# Mutating a minibinder against a Uma2 family endonuclease

The target was a bacterial Uma2 family endonuclease.

Target sequence: MAVQHARHFRFTVEQYQRLAHEGYIAPDARVELIDGEIVEMSPIGERHNAVVDGITELLFERLGATVSLRIQGSVRLTEEIAPHPDISVMRRREDRYASGLPRPKDILLIIEVADSSLVFDRDEKALRYARYGIVEYWLVDLTHNVVLVHTDPTPEGYRSIEIRRRDDSWNPRSLPSLTVSGKDIFG

Starting binder: MSEEEERRILEEIRRIYRRNPEGFRRIVIRAARRIGIPDPNDADFFYYLLDDVARDGRLSLSDVVDLLNEMGVNVTPEELLSLLLEAEEEEQ

The two are predicted to dock like this:
Amino acid sequence: MAVQHARHFRFTVEQYQRLAHEGYIAPDARVELIDGEIVEMSPIGERHNAVVDGITELLFERLGATVSLRIQGSVRLTEEIAPHPDISVMRRREDRYASGLPRPKDILLIIEVADSSLVFDRDEKALRYARYGIVEYWLVDLTHNVVLVHTDPTPEGYRSIEIRRRDDSWNPRSLPSLTVSGKDIFG
Amino acid sequence: MSEEEERRILEEIRRIYRRNPEGFRRIVIRAARRIGIPDPNDADFFYYLLDDVARDGRLSLSDVVDLLNEMGVNVTPEELLSLLLEAEEEEQ
């Protein structure tokens, strides 16, 4: 191709937050900041919402004030990456992170709920979380009713992935006193 | 089945992958159709699981087979290997 392409402007997390605060991002927009770009998130449906609500209730009931929970809100991986996970379980802080977005060292578990089976979408998120040191990541696949539990992050990806099914029970590695079952998630 | 039998089957699946890494997806999709998984999204999910088993080894073969059987596939690890080998022959 003979035509020089313009480089895309890259937003910092601070600039992105200012755009949202000043009303340049619609209040109901489902977006996140990825490598300096504002990107749209996949559409969600009623089952997705119900599963997120159910996991939220379970975590609140069983963990209470021992952690801070962020539901469908941003975390900060770098100055140019602020994803918008469905659920982030974070170290307890009295200000609930009012002074700044949670960073990887603050995060105990990220949970993403998906109703898509597209392989590329799954790989991109897992690689991103692993690269920036998210110690544990769950992909809750509503299409196949499984949870893919990712642990042992490296810059090249997670070294461990485990399949958890509806009849399984397990403990997050980062929260060993919490027992979760597939039935808790999928009904 | 014994741990040694599973290890043998796993190594054979890995050999299929190593012989044709770029064609492995097509081999798995063809095998998936023979097992009765006509939905492309379920076939791609099947490929995703087996690709990990063959390439990275993070997922265990037995866990993948168990998940396939919960989806209604009803295959043993030995039968899965046979289907992959048949699909590989068609790929050339």

Every structure and binding outcome here was computed, and none was measured.

## Round 1: Arg58Val

The binder's loop residue Arg58 hydrogen-bonded to the backbone of target Tyr158 and lay against Arg159 and Ile161. With valine there, predicted affinity was lower, and the starting design remained the baseline. The variant could not be placed reliably on the target. Valine's short, nonpolar side chain probably could not replace arginine's reach and hydrogen bonding.

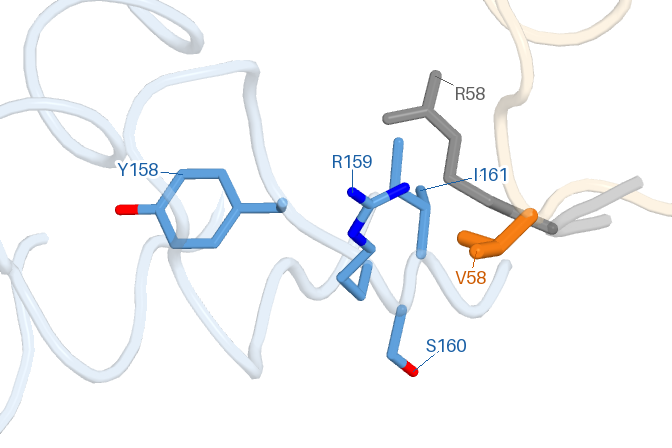
Arg58Val, with the old side chain in gray, the new one in orange and target residues Tyr158 to Ile161 in blue. Throughout, dashed lines are the polar contacts of just the one model drawn; the discussion ignores those that don't recur across predictions.

## Round 2: Glu70Asn

Glu70, in the binder's helix 4, rested against target Arg165 and formed a salt bridge with it. The change to asparagine lowered predicted affinity. No dependable bound structure emerged, but a shorter, neutral amide cannot keep a salt bridge, which was the likely cost.

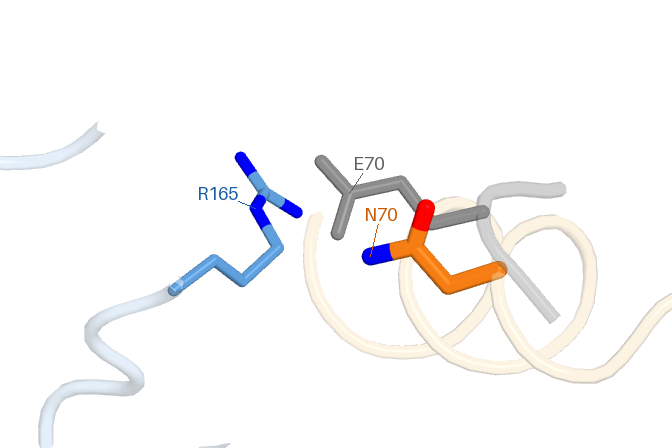
Glu70Asn beside target Arg165.

## Round 3: Asp42His

In the binder's helix 3, Asp42 made a hydrogen bond to target His144. Predicted affinity came out lower with histidine. Its contacts were uncertain, though the bulkier ring may have been unable to meet His144 as the small carboxylate had.

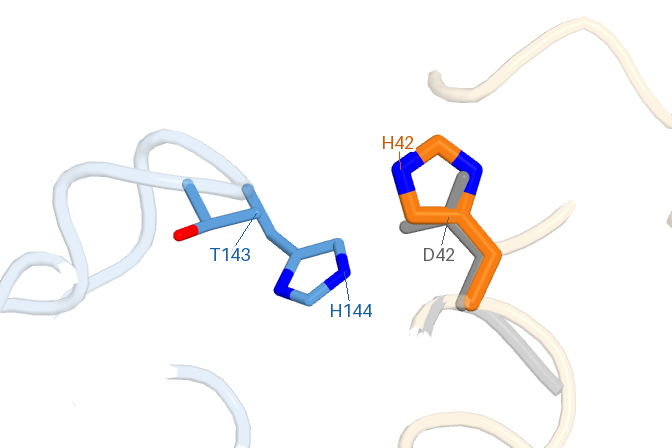
Asp42His, laid onto the earlier design's pose, near target Thr143 and His144.

## Round 4: Phe45Tyr + Asp52Glu

Both mutations fell in binder helix 3, where Phe45 leaned on target His144 and Asp52 grazed target Ile161. The pair gave lower predicted affinity than the baseline. The binding geometry was unresolved, and the effect of the added hydroxyl could not be separated from that of the longer acid.

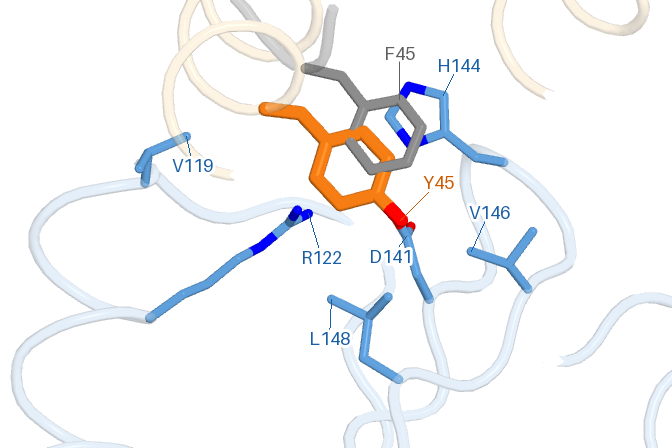
Phe45Tyr among target Arg122, Asp141, His144 and Val146.

## Round 5: Arg58Tyr + Glu70Asp

This round replaced binder Arg58, which contacted target Tyr158, Arg159 and Ile161, and binder Glu70, the partner of target Arg165. Predicted affinity was lower, and the model of the complex was unreliable. Tyrosine removed a positive charge, while aspartate kept a negative one with less reach. Either could have been responsible.

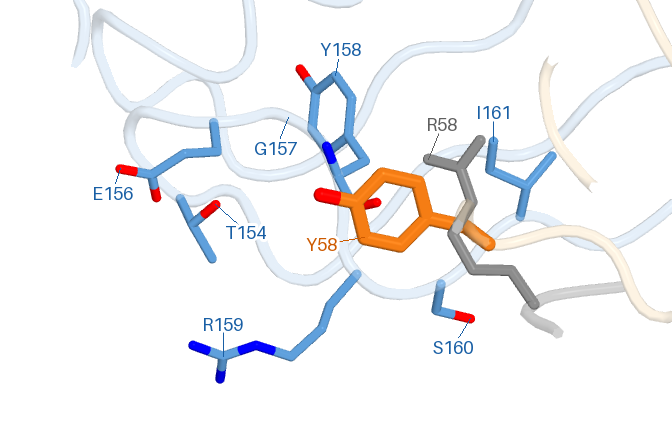
Arg58Tyr alongside target Thr154 and Glu156 to Ile161.

## Round 6: Leu10Val + Asp52Asn

Binder Leu10, in helix 1, had no consistent contact with the target, and Asp52 only brushed target Ile161. Together the mutations gave higher predicted affinity and became the new baseline.

Val10 stayed out of the interface, while Asn52 settled against Ile161. Binder Tyr48 gained contact with target Arg122 and a hydrogen bond to His150, and binder Leu49 reached target Leu148. Tyr48 let go of target Val119, and binder Arg58 lost its packing against Ile161. A neutral amide plausibly suited the hydrophobic isoleucine better than an acid, although neither mutation was tested alone.

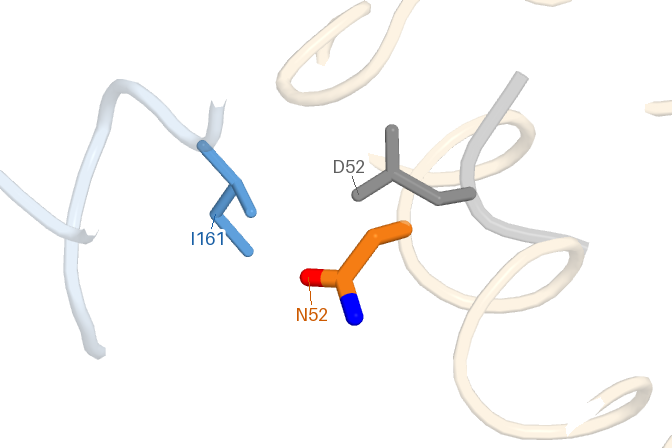
Asp52Asn next to target Ile161.

## Round 7: Tyr48Gln + Leu67Phe

Tyr48, in binder helix 3, lay against target Arg122, Asp123 and Leu148 and hydrogen-bonded to His150. Leu67, in helix 4, lightly touched target Val146, Ile163 and Arg165. Replacing both left predicted affinity far lower than the baseline. No trustworthy complex was obtained, so the lost ring at 48 and the added bulk at 67 were both possible causes.

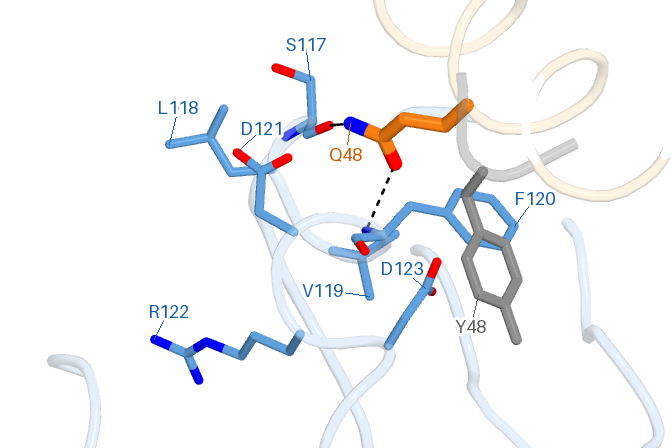
Tyr48Gln with target Ser117 to Asp123.

## Round 8: Tyr48Gln

Glutamine alone now replaced binder Tyr48, the ring that met target Arg122, Asp123, Leu148 and His150. Predicted affinity was lower, though by less than in round 7. Gln48 touched Asp123 and hydrogen-bonded to the backbone of target Val119, apparently a poor exchange for tyrosine's broad contact. The comparison suggested that Leu67Phe had done further harm, at least alongside Gln48.

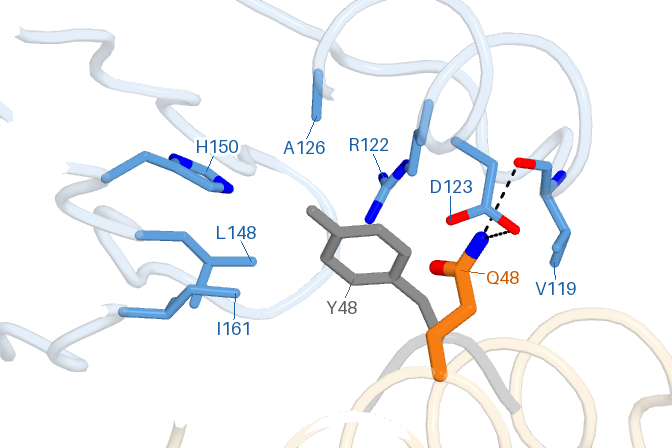
Tyr48Gln among target Val119, Arg122, Asp123, Leu148 and His150.

## Round 9: Tyr48His

Histidine put a smaller aromatic ring where binder Tyr48 had spanned target Arg122, Asp123, Leu148 and His150. The result was lower predicted affinity. His48 sat against target Val119 and hydrogen-bonded to Asp123, while binder Arg58 and Leu67 gained packing with target Ile161 and Ile163, respectively. The ring was probably too short to reach Leu148 and His150.

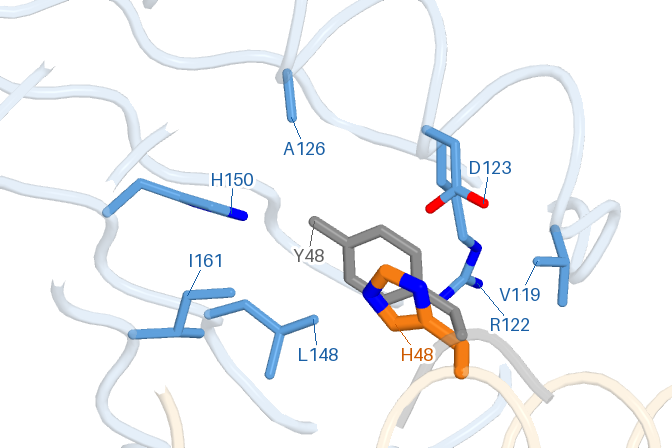
Tyr48His with target Val119, Asp123, Leu148 and His150.

## Round 10: Phe45Tyr + Asp63Trp

Binder Phe45 now rested on target Asp141 and His144, and Asp63, in binder helix 4, skimmed target Ile163 and Arg165. Predicted affinity was far lower for the double mutant, which could not be positioned with confidence. Either larger side chain might have crowded the interface. Phe45Tyr had also been part of the loss in round 4, but neither round isolated it.

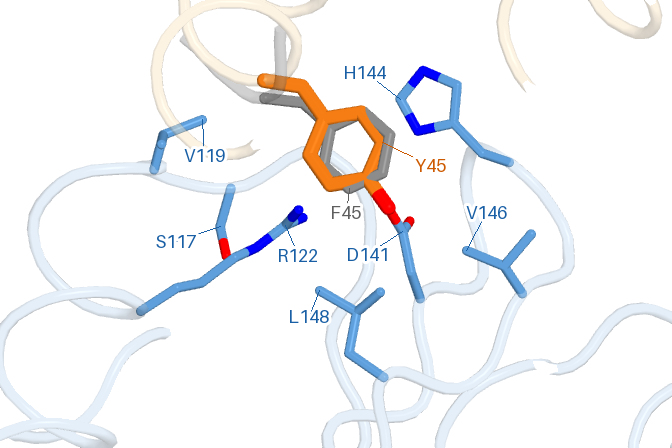
Phe45Tyr surrounded by target Arg122, Asp141, His144, Val146 and Leu148.

## Round 11: Asn41Tyr + Tyr48Asp

In binder helix 3, Asn41 hydrogen-bonded through its backbone to target Ser117, and Tyr48 engaged target Arg122, Asp123, Leu148 and His150. This combination lowered predicted affinity.

Tyr41 made only glancing contact with target Ser116. Asp48 still touched Arg122 but brought its negative charge close to Asp123, and binder Leu67 gained packing with target Ile163. Repulsion and the missing ring were plausible causes, with the share of Asn41Tyr unknown.

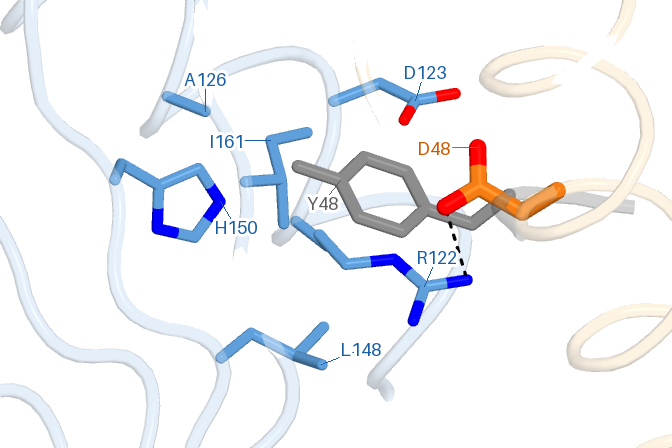
Tyr48Asp near target Arg122, Asp123, Leu148 and His150.

## Round 12: Asn52Trp

The binder's Asn52 had rested against target Ile161 since round 6. Tryptophan in its place sent predicted affinity far lower. The bound arrangement was uncertain, but the large indole probably did not fit where a compact amide had.

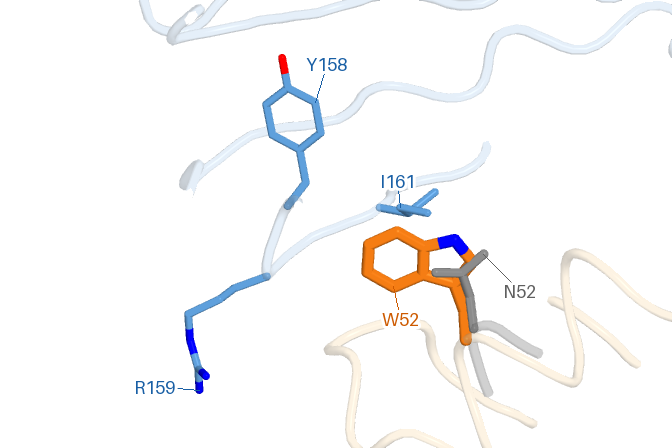
Asn52Trp beside target Tyr158, Arg159 and Ile161.

## Round 13: Asp51Lys

Asp51, in binder helix 3, sat near another acid, target Asp123. Reversing its charge gave higher predicted affinity, and lysine joined the baseline. Lys51 formed a salt bridge with Asp123, and binder Arg55 gained a hydrogen bond to the backbone of target Glu156. Turning a repulsion into an attraction was the likely reason.

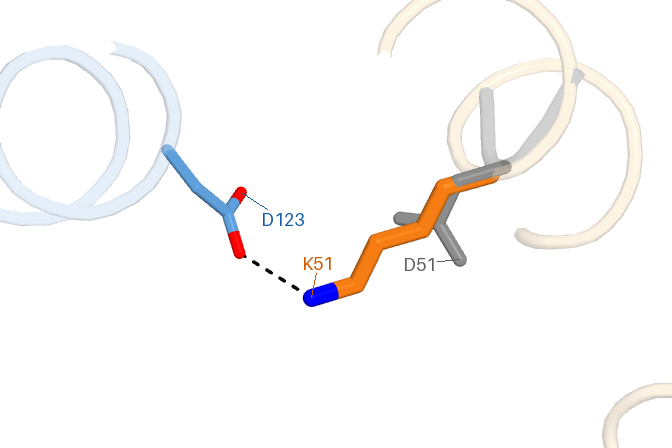
Asp51Lys next to target Asp123.

## Round 14: Val75Thr

Val75 lay in a binder loop with no lasting target contact. Predicted affinity was about the same with threonine, and the mutation was not kept. Thr75 also stayed clear of the target, which probably explained the result. Binder Tyr47 lost contact with target Val119 at no evident cost.

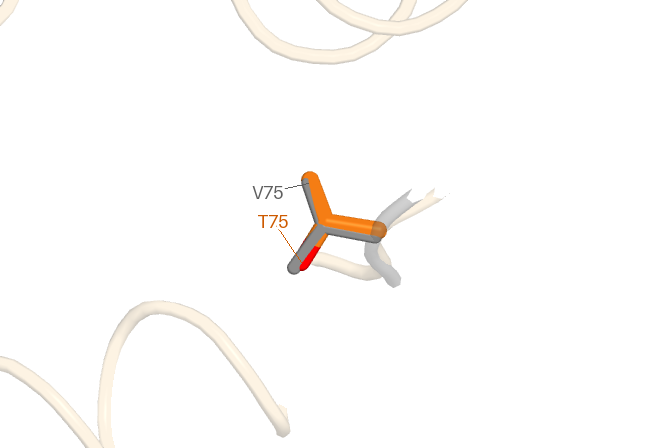
Val75Thr, with no target residue close enough to be drawn.

## Round 15: Gly57Val

Gly57, in the binder loop after helix 3, made no regular contact with the target. With valine, predicted affinity was far higher, and this variant became the baseline.

Val57 lay across target Arg159, Ser160 and Ile161. New salt bridges joined binder Asp44 to target Arg122, binder Asp56 to target Arg159, and binder Arg58 to target Asp152. Arg58 gave up its hydrogen bonds to the backbone of target Glu156 and Tyr158, and binder Tyr47 left target Val119. Valine probably covered surface that glycine had left bare, and may have stiffened the loop in a shape that suited its charged neighbors.

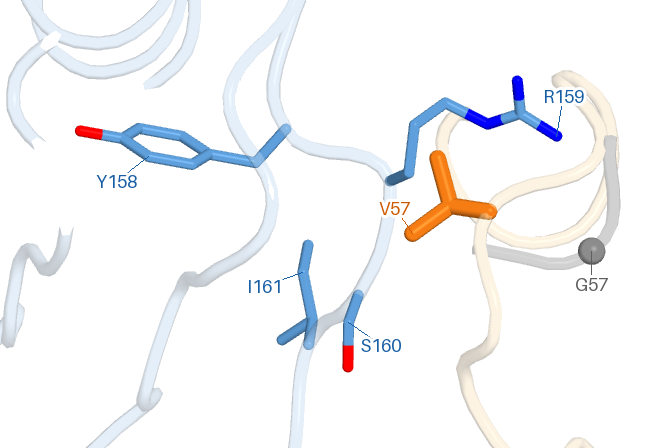
Gly57Val alongside target Tyr158, Arg159, Ser160 and Ile161.

## Round 16: Pro38Asp + Asn41Asp

The binder's loop residue Pro38 had no stable target contact, while Asn41 now leaned on target Ser117. The two aspartates left predicted affinity essentially unchanged and were not carried forward.

Asp38 found no partner. Asp41 touched target Ser116 and formed a salt bridge with Arg122, but also approached target Asp141, so attraction and repulsion may have cancelled. Binder Lys51 additionally packed against target Asp123.

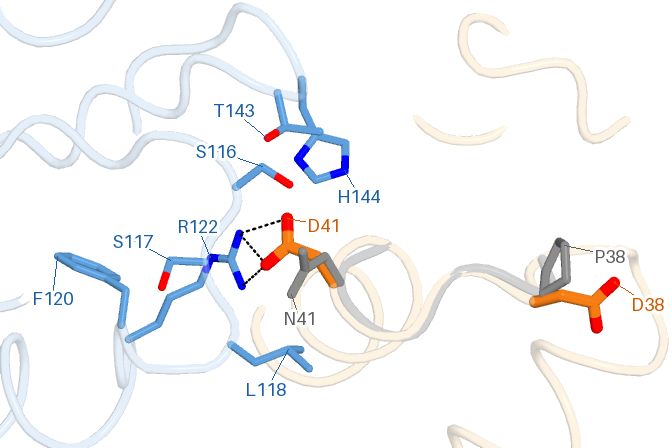
Pro38Asp + Asn41Asp near target Ser116, Ser117, Arg122 and His144.

## Round 17: Tyr48His

Histidine was tried on the updated baseline, where binder Tyr48 still contacted target Arg122, Asp123, Leu148 and His150. Predicted affinity was again lower.

His48 touched target Val119 and Arg122 and hydrogen-bonded to Asp123, and binder Tyr47 regained Val119. Binder Asp44, Phe45 and Arg55 lost their respective links to target Arg122, Asp141 and Glu156. As in round 9, histidine missed Leu148 and His150, and the wider losses suggested that tyrosine helped seat the whole helix.

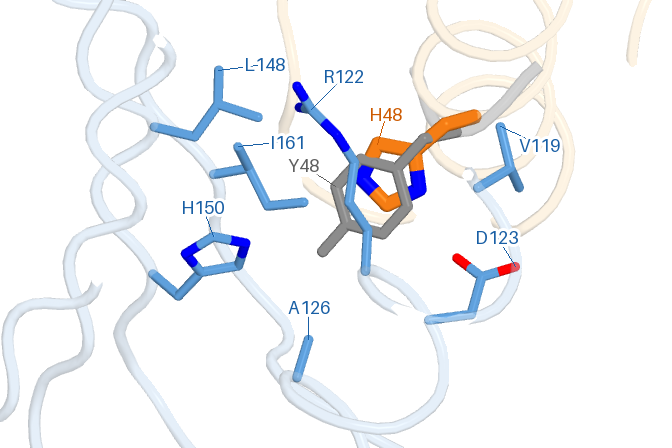
Tyr48His among target Val119, Arg122, Asp123, Leu148 and His150.

## The resulting design: Leu10Val + Asp51Lys + Asp52Asn + Gly57Val

The best design was the baseline from round 15. Its predicted affinity was far higher than that of the start, and its interface was modelled with confidence.

Final binder: MSEEEERRIVEEIRRIYRRNPEGFRRIVIRAARRIGIPDPNDADFFYYLLKNVARDVRLSLSDVVDLLNEMGVNVTPEELLSLLLEAEEEEQ

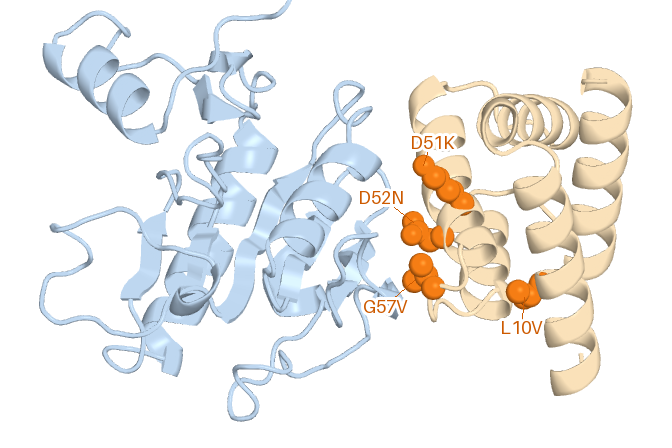
The final complex, with the target in pale blue, the binder in pale orange and the side chains that differ from the start as orange spheres.

## What the predictions favored

Binder helix 3 carried much of the interface. At 48 the predictions favored tyrosine, whose ring met target Arg122, Asp123 and Leu148 while the residue hydrogen-bonded to His150. Binder Phe45 and Leu49 supplied nonpolar packing around target His144, Val146 and Leu148. Position 51 was better positive than negative opposite target Asp123, and acids at 42 and 44 paired with target His144 and Arg122. A compact, neutral residue at 52 appeared to suit target Ile161, although that gain came together with Leu10Val.

In the following binder loop, valine at 57 gave a large predicted gain against target Arg159 to Ile161. It was flanked by the salt bridges of Asp56 and Arg58, with Arg58 also pairing backbone to backbone with that stretch. Binder Leu59, Leu67 and Met71 covered target Ile161, Ile163, Val146 and His144, and glutamate at 70 reached target Arg165.

The predictions argued against smaller polar residues at 48, tryptophan at 52, histidine at 42, valine at 58 and asparagine at 70. Less firmly, because the evidence came from paired mutations, they disfavored added bulk at 45, 63 and 67. They also suggested keeping binder acids away from target Asp123 and perhaps Asp141.